Side-chain changes in a minibinder against FliG

The target is a Rhodobacter protein containing the N-terminal domain of the flagellar motor switch protein FliG.

Target sequence: MSIQYNAQKTELGLLNIFGLEATLRALSIPKIIEMLQQDPDLARECLALVAQQALSEKQADLLIKRIAPMPVDYLIELIQMHNEAVEEG

Starting binder sequence: SSKSAREYLKEMIKLYLEFKREVRGDEDGKKYIEEFSKIIDEALDEVLRAPNPEERVKALEEALDRAEEIVKKYRKEKQ

Predicted complex (target, then binder):
Amino acid sequence: MSIQYNAQKTELGLLNIFGLEATLRALSIPKIIEMLQQDPDLARECLALVAQQALSEKQADLLIKRIAPMPVDYLIELIQMHNEAVEEG
Amino acid sequence: SSKSAREYLKEMIKLYLEFKREVRGDEDGKKYIEEFSKIIDEALDEVLRAPNPEERVKALEEALDRAEEIVKKYRKEKQ
């Protein structure tokens, strides 16, 4: 249903305001997805490290705190949605 | 040295982002950015397959060394 898609699109917009796009630029998006699928704890730590290097301290803290409670499958879907938007642009 | 895998990864990402800024707008640097990105991807593959923490550290340490050589090659060409 389009309600779920719209909620995900809104969440992605918020994450990009917190710097998700800038964080993902430092790593290959297919690699991040593979890491989330194979070793989610390592993948989350990698994302946190990249965010801390790519963003201001405040932005990195907001982003890391926002994604920490997300189920891995949901986070993967958001990153895939971002990747599809980048490839269309 | 007794750096952790986390510390090597942090240093490598910091170097990559700094290098991207240094190379920005320089077409001669594009191949070096691509090589650096490939080093990161290969190191992460090795980390995912590593059987223990020591192999993770080794993979990332070697990747950082290779990445530093890429940066040095670029800088020598630009002198």

All structures here are computer models, and every effect on binding is predicted from them rather than measured.

1. The first variant combines K10P and L17M in helix 1 of the binder, where K10 rests against target L49 and L17 against target Q53 and A54. The binder bearing both is predicted to underperform the running best, here the starting design. It cannot be placed reliably on the target. Proline lacks the amide hydrogen that a helix needs, making it the likelier culprit, but the two changes are not tested separately.

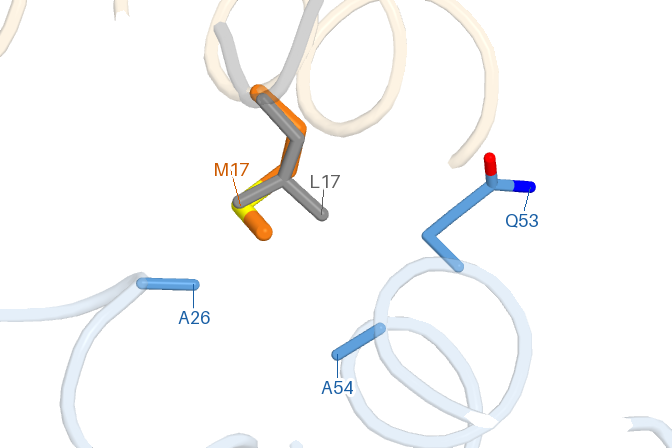
L17M beside target A26, Q53 and A54, with the old side chain in gray, the new one in orange and target residues in blue. In every panel, a dashed line is a polar contact in that particular model; the text goes by what most predictions agree on, which may be fewer bonds.

2. K20E reverses the charge of a helix 1 lysine that only grazes target R25. Compared with the running best, the prediction is about equivalent, and the lysine stays. Although glutamate could in principle pair with arginine, it forms no lasting contact with the target.

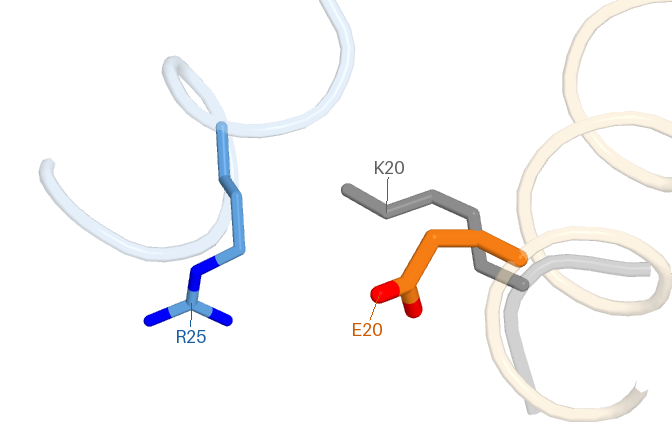
K20E beside target R25.

3. L9K and K14H alter helix 1, where L9 lies against target C46 and L49, and K14 brushes target Q53. Predicted binding is greatly diminished, and no dependable binding arrangement emerges. Putting a charge against a nonpolar patch is probably costly, though the histidine may share the blame.

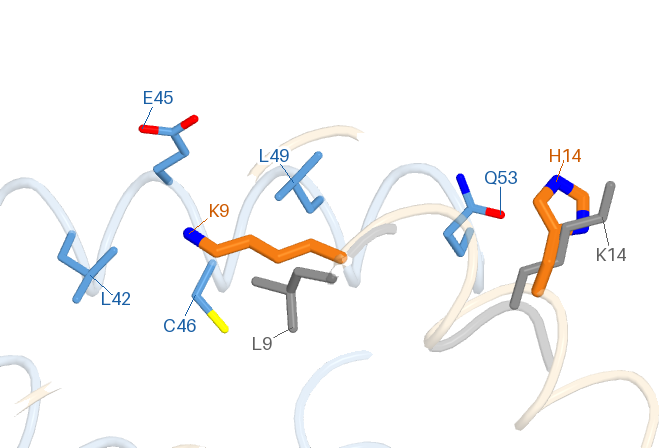
L9K and K14H laid onto the earlier design's pose, with target L42, E45, C46, L49 and Q53.

4. K20R keeps the positive charge on the residue that skims target R25. The binder bearing it is predicted to perform like the running best, and the change is not kept. The arginine donates a hydrogen bond to the backbone of target R25. Since neither this bond nor a charge reversal matters much, position 20 appears peripheral.

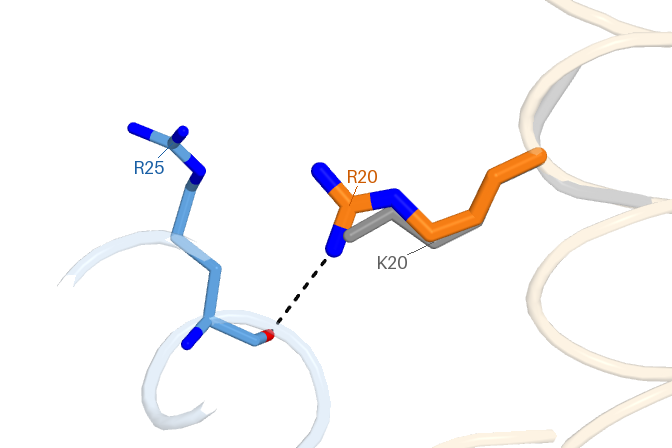
K20R beside target R25.

5. K14R replaces the lysine lightly touching target Q53 with another long, basic residue. Against the running best, the variant comes out about even in the prediction, so K14 remains. Arginine lies more fully against target Q53, but the closer contact brings no evident benefit.

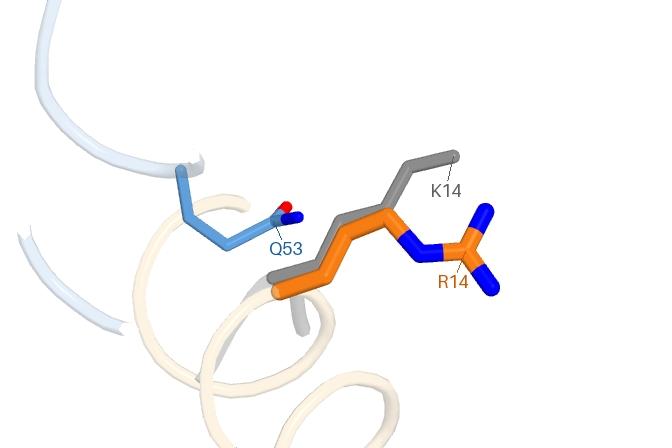
K14R beside target Q53.

6. I13V removes one carbon from a helix 1 residue that sits against target V50 and Q53. Modelled binding is diminished, and the binder's placement becomes uncertain. Valine keeps the branched, nonpolar character of isoleucine, so the loss suggests that reaching this surface takes the longer side chain.

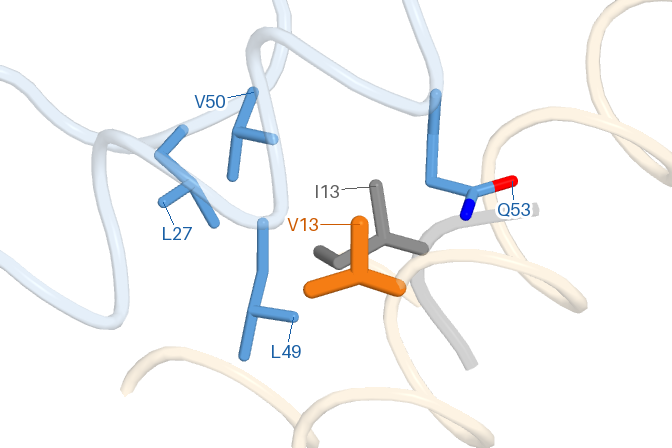
I13V among target L27, L49, V50 and Q53.

7. A5R lengthens a residue near the start of helix 1 that has no consistent contact with the target. The binder bearing it is predicted to outperform the running best and takes its place. R5 forms a salt bridge with target E45, already the partner of binder R6, while binder K10 gains a backbone hydrogen bond with target Q53. The gain probably comes from adding a complementary charge where there was no contact to lose.

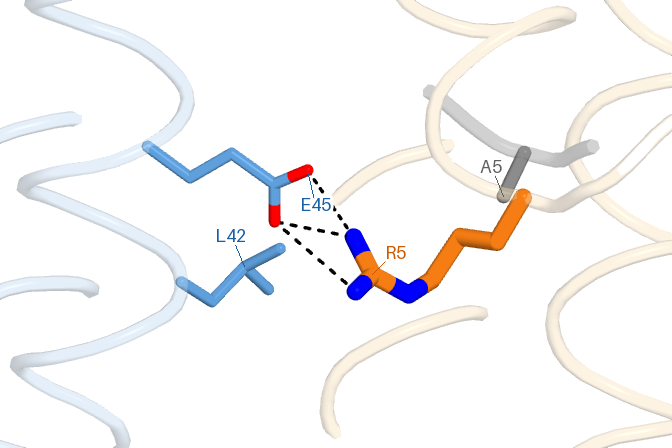
A5R beside target L42 and E45.

8. K14I puts a nonpolar, branched residue in place of the lysine at the edge of target Q53. Relative to the running best, the prediction is far worse, with no well-defined complex. So slight an original contact does not explain so large a loss. Since arginine is tolerated, the position may need a flexible, polar side chain.

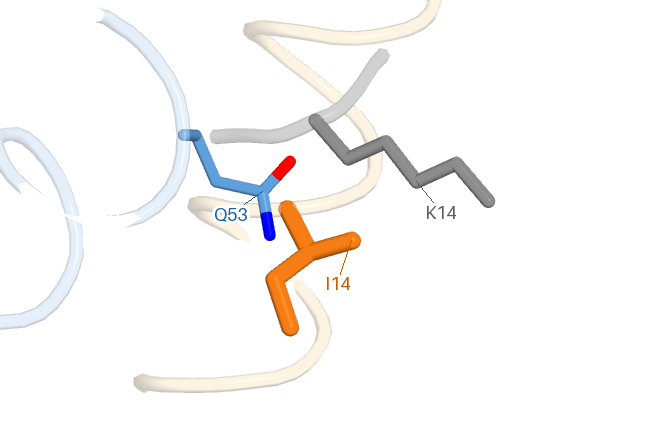
K14I beside target Q53.

9. R6L replaces a helix 1 arginine that leans on target E45 and L49 and forms a salt bridge with E45. Binding is expected to fall sharply, and the model finds no convincing way to seat the binder. Leucine offers nonpolar surface but no charge, which suggests that the salt bridge matters even with binder R5 next door.

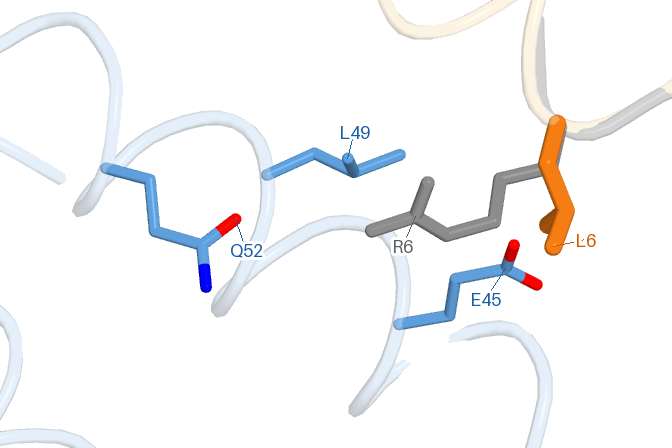
R6L laid onto the earlier design's pose, with target E45, L49 and Q52.

10. L48K changes a helix 2 leucine that now makes only glancing contact with target E34, M35, Q38, D39 and L42. The binder bearing it is predicted to fall far short of the running best, and its position on the target is unresolved. The two acidic neighbors might seem to invite lysine, but target M35 and L42 probably make the site too nonpolar for a charge.

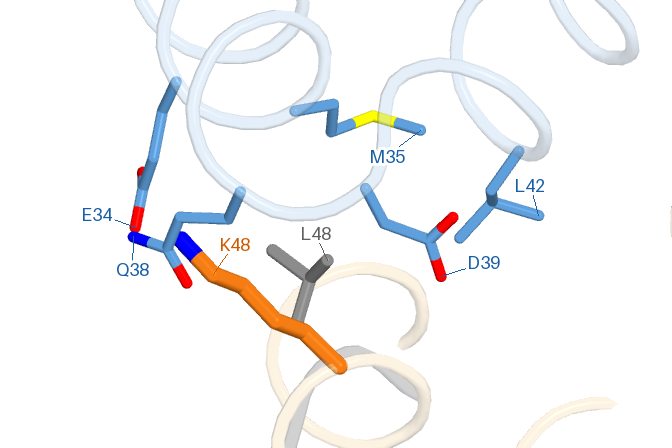
L48K laid onto the earlier design's pose, with target E34, M35, Q38, D39 and L42.

11. L9A trims the leucine lying on target C46 and L49 to a methyl group. Set against the running best, the variant fares far worse in the prediction and has no reliable docked structure. Alanine suits helices well, so lost nonpolar packing is the likely cause, a loss that may also have hurt the variant containing L9K.

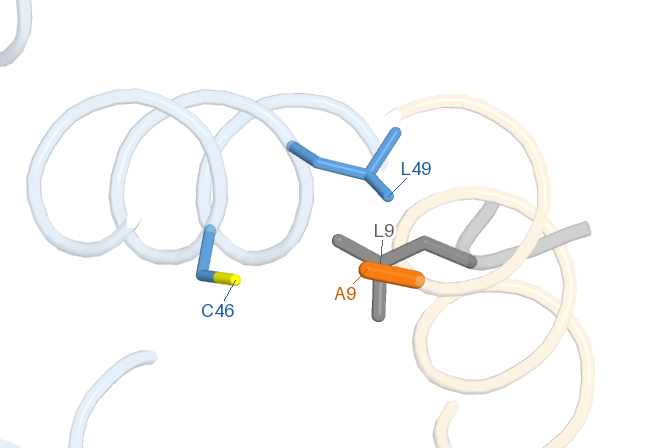
L9A beside target C46 and L49.

12. L44Y enlarges a helix 2 residue nestled against target K31 and M35. Computed binding is greatly diminished, and the model cannot settle on an interface. The rigid ring and its polar hydroxyl may not fit a space that accommodates leucine.

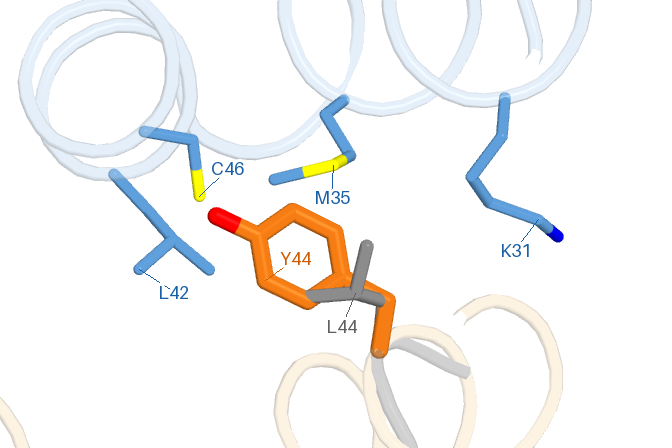
L44Y laid onto the earlier design's pose, with target K31, M35, L42 and C46.

13. L48M returns to the leucine in loose contact with target E34, M35, Q38, D39 and L42. The binder bearing it is predicted to surpass the running best and is carried forward, with R5 retained. M48 settles against target M35 and D39, although binder L44 loses its contact with target K31. Methionine is long and flexible like lysine but uncharged, so it probably fills the site without the cost of burying a charge.

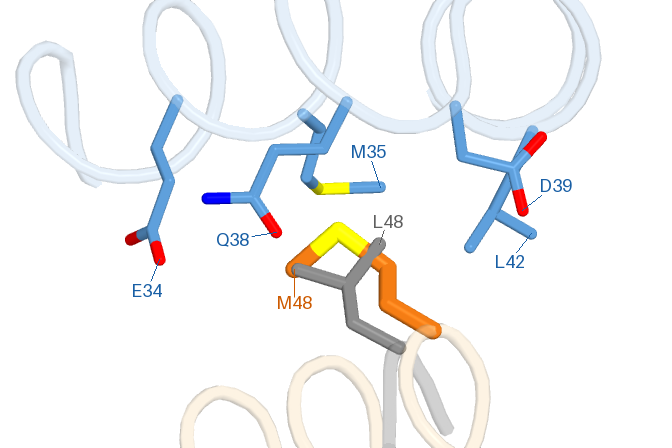
L48M among target E34, M35, Q38, D39 and L42.

14. K20F and M48V are made together. Binder K20 just reaches target R25 and A26, while M48 rests on target M35 and D39. Compared with the running best, the predicted result is far worse, and no trustworthy complex is found. Valine is short and favors helices less than methionine, so it may undo the packing at position 48. However, a ring at position 20 is never tested alone and could also contribute.

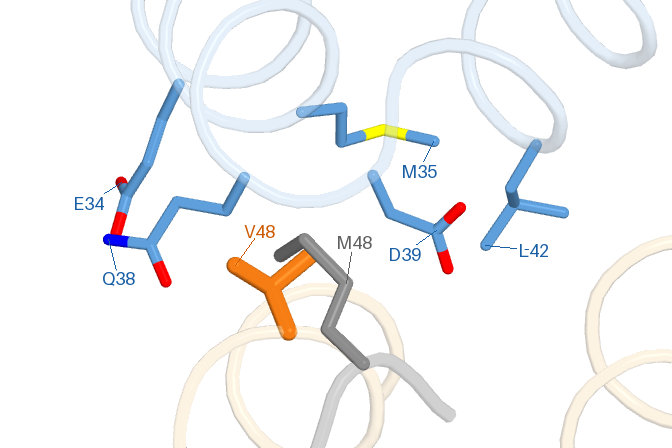
M48V among target E34, M35, Q38, D39 and L42.

15. K14Q removes the charge from a lysine that, in the current model, shares a backbone hydrogen bond with target Q53. Predicted binding is essentially preserved, and the running best is unchanged. Q14 lies against target Q53. With lysine, arginine and glutamine all tolerated and isoleucine not, a long, polar side chain seems to matter more than charge.

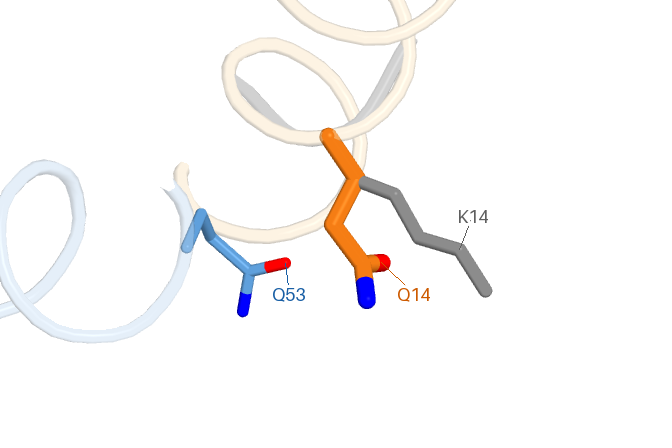
K14Q beside target Q53.

16. D45I replaces a helix 2 aspartate that forms a salt bridge with target K31 but also sits near the like-charged target E34. The binder bearing it is predicted to underperform the running best by a wide margin, and its binding mode is uncertain. Losing the salt bridge and placing a nonpolar group among charges probably outweigh any relief from repulsion.

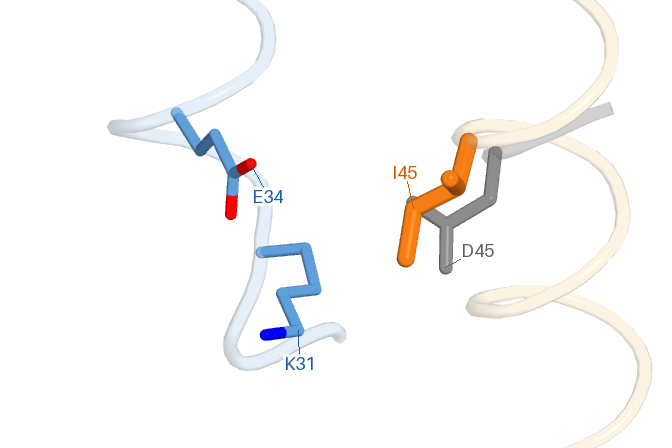
D45I beside target K31 and E34.

17. K10Q and L17F are combined in helix 1. Binder K10 touches target L49 and has a backbone hydrogen bond with target Q53, while L17 lies on target Q53 and A54. The prediction is better than for the running best, and both changes are kept. Q10 still contacts target L49, and F17 extends across target A26, V50, Q53 and A54. Binder K14 exchanges its hydrogen bond with target Q53 for a packing contact. The ring's wider coverage of small nonpolar residues is a plausible reason for the gain, but neither change is isolated.

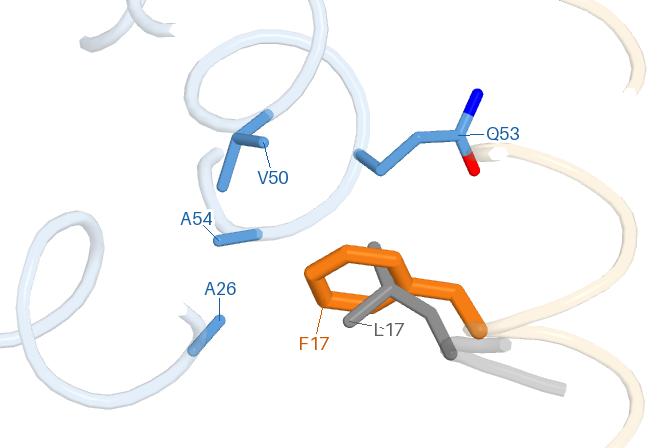
L17F among target A26, V50, Q53 and A54.

The best design overall carries A5R, K10Q, L17F and L48M. It is predicted to bind far better than the starting design, with a confidently modelled interface.

Final binder sequence: SSKSRREYLQEMIKLYFEFKREVRGDEDGKKYIEEFSKIIDEALDEVMRAPNPEERVKALEEALDRAEEIVKKYRKEKQ

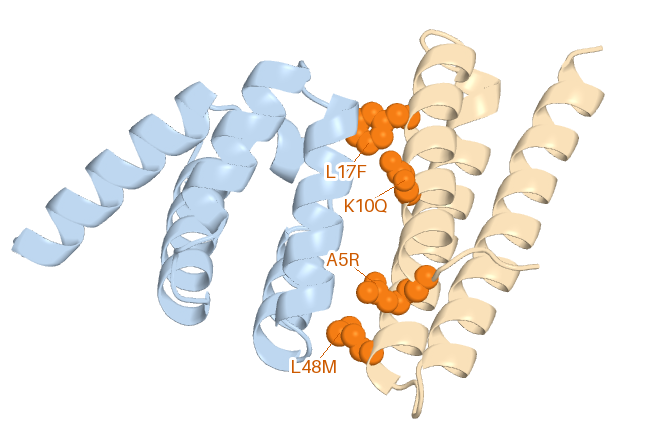
The whole final complex, with the target in pale blue, the binder in pale orange and side chains that differ from the start as orange spheres.

For this target, the predictions favor closely fitted nonpolar side chains bordered by salt bridges. On binder helix 1, L9 and I13 cover the surface around target L49 and V50, and shortening either is unfavorable. F17, favored in combination with Q10, extends that coverage to target A26 and A54. On helix 2, leucine is preferred to tyrosine at position 44, and methionine to leucine or lysine at position 48, both facing target M35.

Around these, the predictions favor binder R5 and R6 opposite target E45, and binder D45 opposite target K31. Binder R56 also pairs with target D39, though it is never varied. Position 14 suits a long, polar residue, and position 20 accepts either charge. The models argue against charges on the nonpolar patches, nonpolar replacements at binder positions 6, 14 and 45 and, less certainly, proline within helix 1.